# Mutating a nanobody against an ArsR family regulator

The surface this nanobody covered on its target, an ArsR family transcriptional regulator from Pseudomonadota, included a helix bearing arginines and a glutamine, neighbouring strands and the N-terminus. All structures and outcomes here are model predictions, and none was measured.

Target: MSAASVYKALGDPIRLEIVRRLASCNSSTLGELSQDLGVSRQGARKQIQVLVSAQLVHLTQCGRITEARLDHATLQQAQQHLDQLGKLWDQRLQALKDFAESHDNDT

Starting nanobody: QVQLQESGGGLVAAGGSLRLSCAASGNIDDFFETGWYRQAPGKERELVASIYGNGGTDYADSVKGRFTISRDNAKNTVYLAMASLKPEDTAVYYCAAERYVFDDDNDNAAKPKTYWGQGTQVTVSS

The predicted pose of the binder on its target:
């Protein structure tokens, strides 16, 4: 998975709102997701397709209706990438603390 | 309407290398899957390699380790690097891209659609 392609897909206010809506429910219809986004019908469909292409959203046909769901694995992998950056920072702070404490003990 | 144009095919000796390119007329950010298929004479078209919008890849067992698929969204182009070519790799290679088409009359309906290139011949001489 390329974390950059996921973050690029999330780097839009309308796409973030779509993701927020799907995070607060188990699934949603395409019509429900497209409501009240402040863009045209075609604009909303374009944003949904970008999320699908980034594997952040999956579409499933249920009869004559297509439902959308978040891809938990893709989001979790992106979160893990950010967590690794935080972990490196924590390791740096711990190393600095250990250094400071060993020098205090030399007195 | 999306048009796909392959290039880079040709005749190559066994053990040689080729790089196929597929240029899309539209923005490939819309496609959840792009890839390469091939069809040898008298055989059915088969998947060679796929690359997804998140960068994930799949390869046919027969090409794994020899072929590499890549995608350049800025250039709207998909590549297939082929190395250690064998006579069995001789086929017409097709670029494919798949996205959803939304229904104009039903806001709740979308279907996947695959777009195909015209194909490029790859011939590996023994």
């Amino acid at each position: 998975m390329s974390a950059a392609s996921v973050y690029k897909a999330l780097g839009d206010p309308i796409r973030l709102e779509i993701v927020r809506r799907l995070a607060s429910c188990n699934s949603s219809t395409l019509g429900e997701l497209s409501q009240d986004l402040g863009v045209s019908r075609q604009g909303a469909r374009k944003q949904i397709q970008v999320l699908v292409s980034a594997q952040l959203v999956h579409l499933t046909q249920c009869g004559r209706i297509t439902e959308a769901r978040l891809d938990h694995a893709t989001l979790q992998q992106a979160q893990q990438h950010l967590d690794q950056l935080g972990k490196l920072w924590d390791q740096r702070l711990q190393a600095l603390k250990d250094f400071a404490e060993s020098h205090d003990n030399d007195t | 309407q999306v048009q796909l144009q392959e290039s880079g095919g040709g005749l190559v000796a066994a053990g040689g290398s080729l790089r196929l390119s597929c240029a899309a007329s539209g923005n490939i950010d819309d496609f959840f899957e792009t890839g390469w298929y091939r069809q040898a004479p008298g055989k059915e078209r088969e998947l060679v390699a796929s690359i997804y919008g998140n960068g994930g890849t799949d390869y046919a067992d027969s090409v794994k380790g020899r072929f590499t698929i890549s995608r350049d969204n800025a250039k709207n182009t998909v590549y297939l690097a082929m190395a250690s070519l064998k006579p069995e790799d001789t086929a017409v290679y097709y670029c494919a891209a798949e996205r959803y088409v939304f229904d104009d009359d039903n806001d709740n309906a979308a279907k996947p659609k695959t777009y195909w290139g015209q194909g490029t011949q790859v011939t590996v001489s023994s």

Numbering is sequential along each chain, with no antibody scheme. Mutations always refer to the binder.

## Trial 1: F32G+G53E+R99Y

As a variant of the starting design, F32G+G53E+R99Y was predicted to bind far more weakly. F32 (CDR1) had packed on target V52 and S53, G53 (CDR2) had hydrogen-bonded backbone to backbone with target S53, and R99 (CDR3) had rested on target Q49. No reliable pose emerged, leaving the cause open.

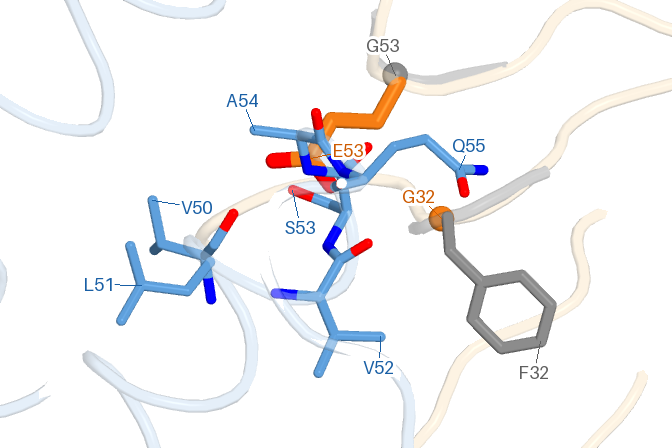
G53E and F32G overlaid on the earlier pose near target V52 and S53, with old side chains gray, new ones orange and target residues blue. These views use one predicted model apiece and draw its polar contacts as dashes; only those that persist from model to model count as bonds in the text.

## Trial 2: D30S+F31L

Adding D30S+F31L to CDR1 was expected to weaken binding. D30 had formed a salt bridge with target K46, while F31 only grazed target S53. Losing the charge may have mattered, but the variant could not be placed confidently.

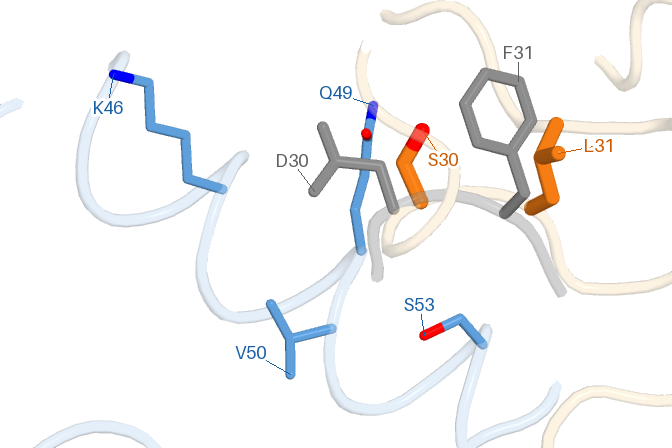
D30S and F31L with target K46, Q49 and S53.

## Trial 3: F32V+N54L

With F32V+N54L, predicted association was disfavored relative to the best design so far. N54 (CDR2) had packed on target M1 and Q55, with a backbone bond to target S2. Leucine may suit that partly polar site poorly, though the pose was uncertain and F32 had shrunk too.

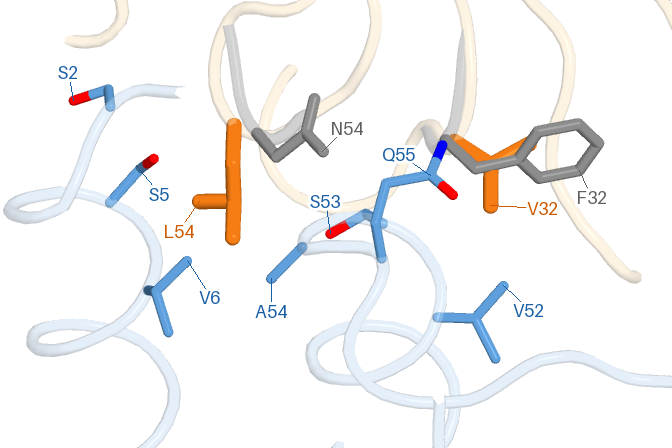
N54L and F32V overlaid on the earlier pose near target S2, V52 and Q55.

## Trial 4: Y100E+F102Y+N108Q

Binding was modelled for Y100E+F102Y+N108Q, which hurt it badly. In CDR3, Y100 had packed on target V52 and L59, F102 had lain against target L30, R45 and Q49, and N108 had hydrogen-bonded to target T29 and G31. There was no dependable new pose, but replacing a packed ring with a charge was plausibly costly.

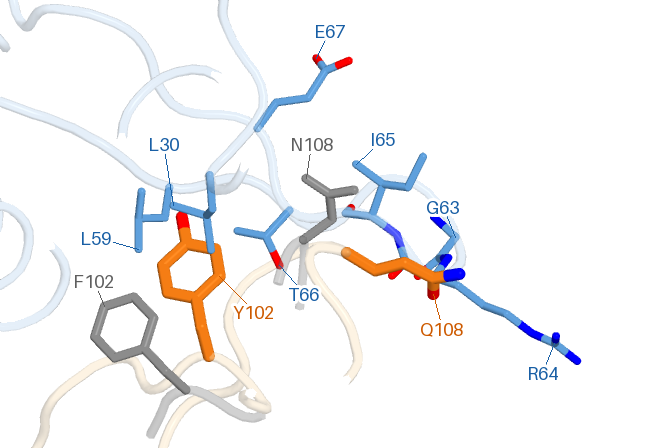
N108Q and F102Y overlaid on the earlier pose near target L30, I65 and T66.

## Trial 5: G53T+F102E

The G53T+F102E variant was a far weaker predicted binder, with no trustworthy pose. Threonine may have crowded the close backbone approach to target S53, and glutamate, despite target R45 nearby, would poorly replace a ring against target L30.

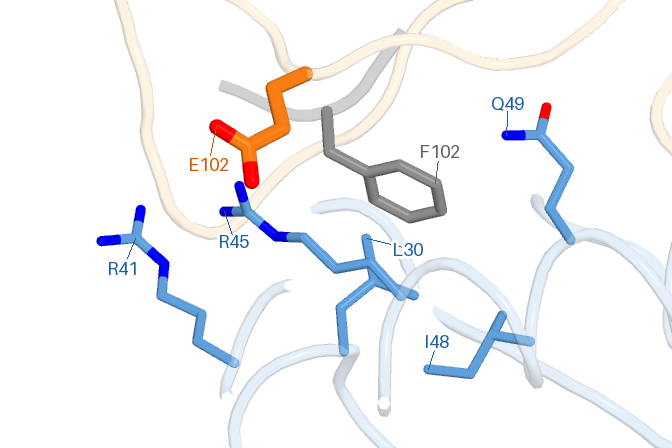
F102E overlaid on the earlier pose near target L30, R45 and Q49.

## Trial 6: F102L+D103N

Introducing F102L+D103N was expected to make binding much weaker. D103's backbone had bonded to target R41 and R45. Although the model settled on no pose, the result suggested that F102's flat ring, the negative charge near those arginines, or both mattered.

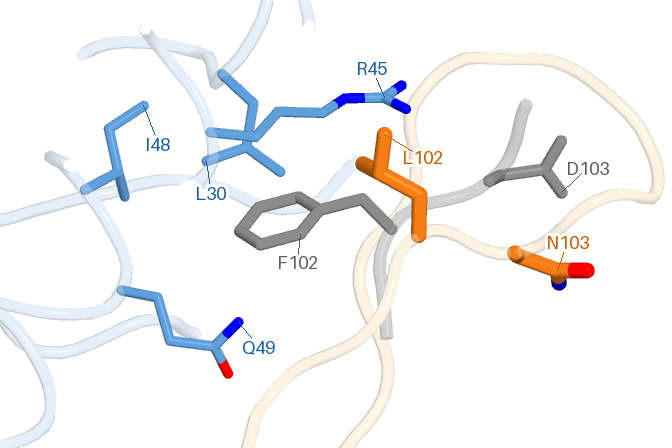
F102L and D103N overlaid on the earlier pose near target L30 and R45.

## Trial 7: F32M+A110D

For the binder carrying F32M+A110D, computed association was strongly disfavored. A110 (CDR3) had bonded through its backbone to target Q61 and T66. Aspartate may fit badly so close to those strands, but without a credible pose, methionine's effect beside target V52 could not be separated.

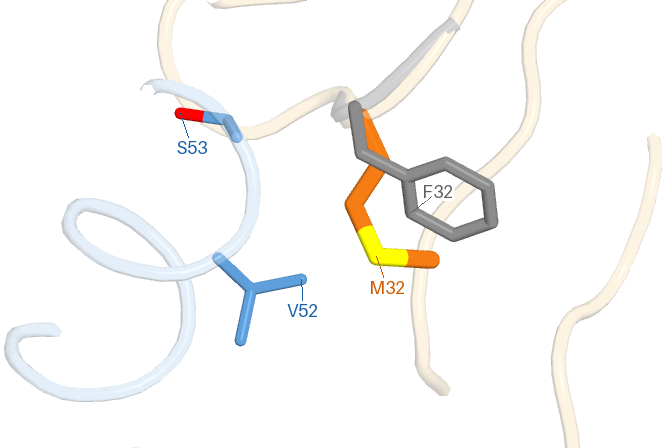
F32M overlaid on the earlier pose near target V52 and S53.

## Trial 8: Y100W+N108D

Modelling Y100W+N108D indicated that it helped binding, and both mutations were carried forward. W100 kept the backbone bond to target Q49 and packing on target L59, and reached target Q61. It gave up tyrosine's contact with target V52 and hydrogen bond to the target L59 backbone. D108 preserved asparagine's contacts with target T29, G31, I65 and T66.

Elsewhere, A110 gained packing on target T66, and D104 lost its salt bridge to target R45. The broader indole may have covered the strand better, though neither mutation was tested alone.

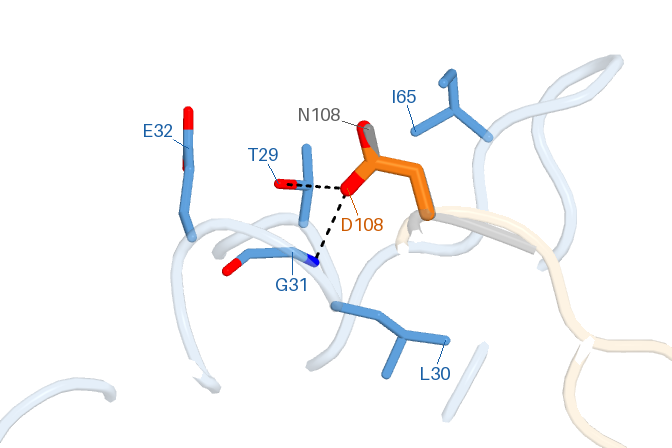
N108D with target T29, G31 and I65.

## Trial 9: D30I+W100E+K111P

Relative to the new best design, D30I+W100E+K111P was a much weaker predicted binder and had no reliable pose. D30 had packed on target Q49, and K111 (CDR3) had only brushed target Q61. Glutamate probably sacrificed W100's packing, while proline could have distorted the loop.

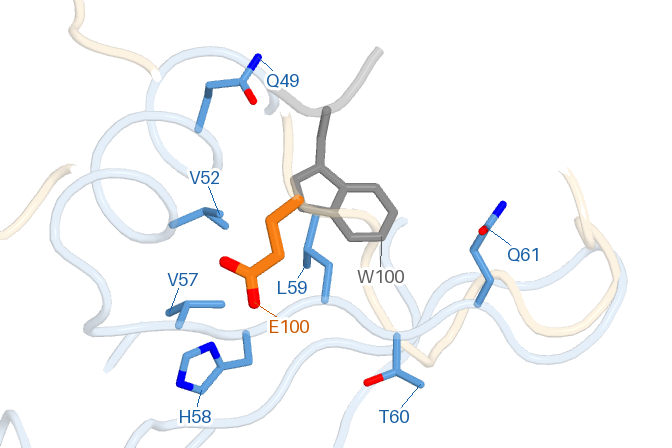
W100E overlaid on the earlier pose near target Q49, L59 and Q61.

## Trial 10: D30I+W100D+N106D

Adding D30I+W100D+N106D was expected to weaken binding sharply. N106 (CDR3) had made only marginal contact with target R45 and R64. The pose was again unresolved. An acid probably suited target L59 poorly, although D30I accompanied both attempts to replace W100 with one.

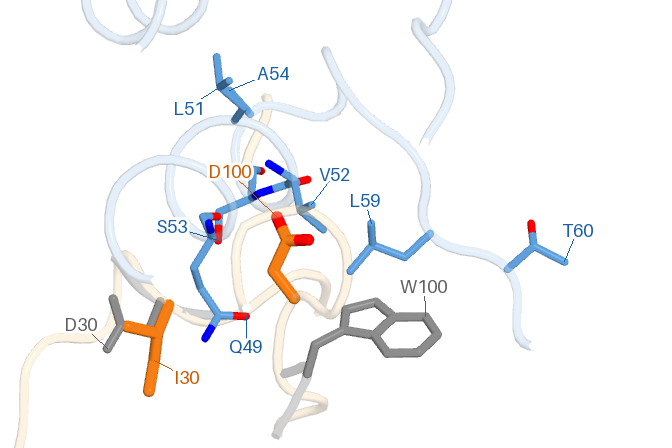
W100D and D30I overlaid on the earlier pose near target Q49, S53 and L59.

## Trial 11: Y52S+G55D

With Y52S+G55D in CDR2, predicted association was favored over the best design so far, and the pair was kept. S52 still packed on target Q55. Whereas G55 had hardly reached target M1, D55 packed on target S2 and hydrogen-bonded to target S5. N54 swapped a hydrogen bond with target Q55 for one with the target A54 backbone. Aspartate's new hold on the N-terminal region is a plausible explanation, though serine may have contributed.

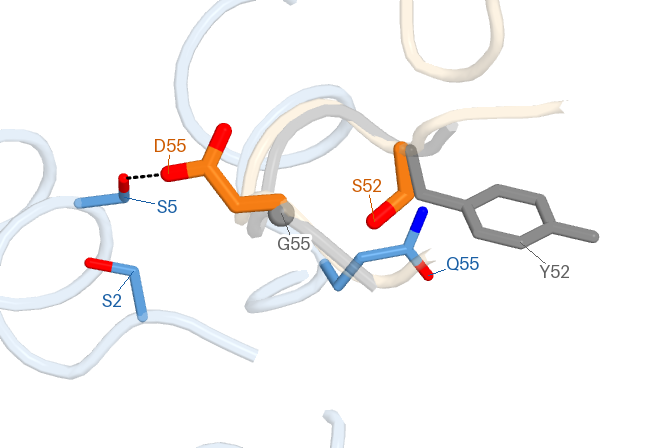
G55D and Y52S with target S2, S5 and Q55.

## Trial 12: D30A+G53Y

Binding was computed for D30A+G53Y, which hurt it severely and left no convincing pose. Alanine removed the charge that had paired with target K46, and tyrosine probably needed more room than the backbone contact with target S53 allowed.

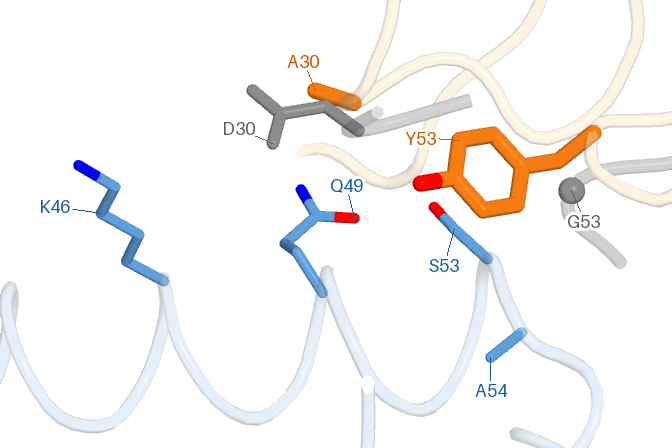
G53Y and D30A with target K46, Q49 and S53.

## Trial 13: F31Y+W100F

As a variant of the best design so far, F31Y+W100F was a weaker predicted binder. Position 31 lost its backbone bond to target S53. F100 packed on target V52 and L59 but no longer on target Q61, and A110 lost its packing on target T66. Tryptophan's longer reach may therefore matter, although F31Y could share responsibility.

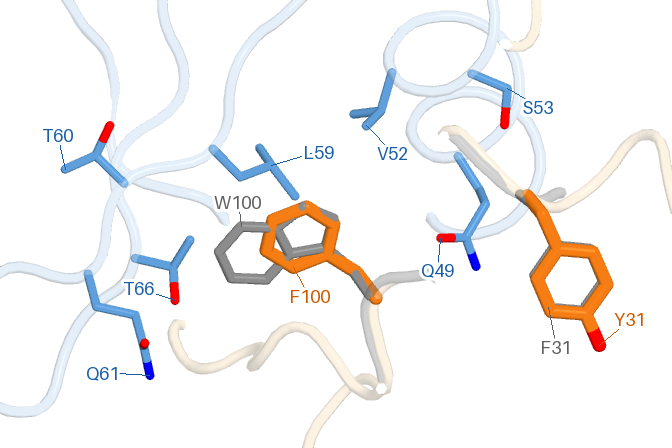
W100F and F31Y with target V52, S53, L59 and Q61.

## Trial 14: D108L+A109G

Putting D108L+A109G into CDR3 was expected to weaken binding. L108 retained packing on target I65 and the backbone pairing with target T66, but lost the hydrogen bonds to target T29 and G31. Position 109 remained peripheral. The missing polar side chain likely outweighed gains elsewhere, including D104's restored salt bridge to target R45.

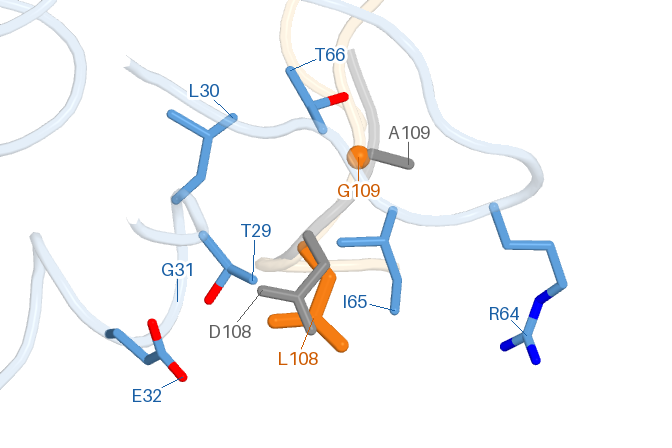
D108L and A109G with target T29, G31, I65 and T66.

## Trial 15: D29E+F32V+A109G

For the binder carrying D29E+F32V+A109G, modelled association was favored, and all three mutations were retained. E29 (CDR1) kept the backbone bond to target S53, V32 still packed on target V52, and G109 stayed peripheral. D30 gained a backbone bond to target S53 and N106 bonded to target R45 and R64, while D107 lost bonds to target G31 and R45.

These trades did not clearly explain the gain. F32V and A109G had each appeared in a losing variant, which pointed toward their earlier partners, N54L and D108L, as the liabilities.

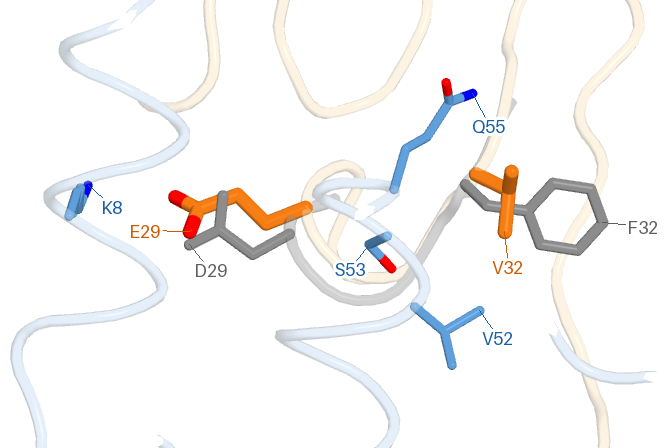
F32V and D29E with target K8, V52, S53 and Q55.

## Trial 16: D30I+F102Y

Binding was modelled for D30I+F102Y, which hurt it greatly. I30 still packed on target Q49 but lost the backbone bond to target S53. Y102 kept phenylalanine's packing and added hydrogen bonds to the backbone of target R45 and Q49. The contacts did not explain so large a drop, and both mutations had appeared only in failed combinations.

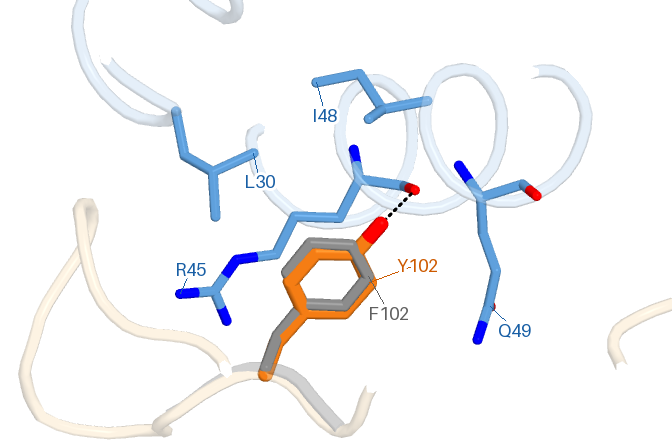
F102Y with target L30, R45, I48 and Q49.

## What the target wants

The best design came from trial 15 and carried D29E+F32V+Y52S+G55D+Y100W+N108D+A109G. Its predicted binding was far better than the start's, with a moderately confident interface.

Final nanobody: QVQLQESGGGLVAAGGSLRLSCAASGNIEDFVETGWYRQAPGKERELVASISGNDGTDYADSVKGRFTISRDNAKNTVYLAMASLKPEDTAVYYCAAERWVFDDDNDDGAKPKTYWGQGTQVTVSS

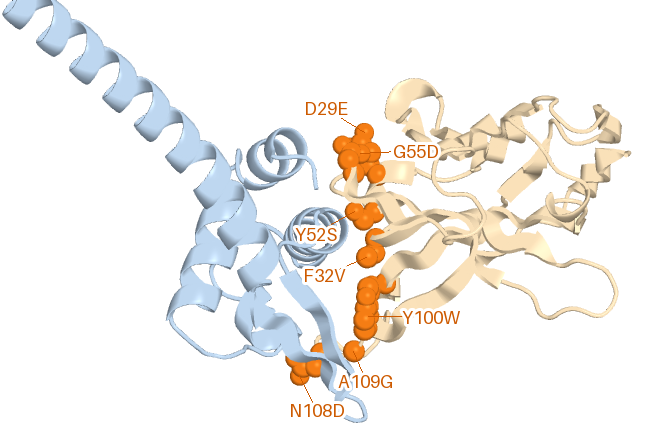
The final complex, with the target pale blue, the binder pale orange and side chains differing from the start as orange spheres.

The predictions favor an aromatic core in CDR3: W100 over target L59 and Q61, and F102 against target L30, R45 and Q49. Around it, they favor a short hydrogen-bond acceptor at binder 108 for target T29 and G31, acidic D107 facing target R41, and small A110 beside target T66.

In the other loops, they favor glycine at binder 53 against target S53, polar N54 and D55 by the target's N-terminus, and aspartate at binder 30. Valine suffices at binder 32.

They disfavor acids at binder 100, leucine at 54 or 108, and every tested replacement of D30, G53 or F102. Since mutations always came in combinations, these preferences remain inferences.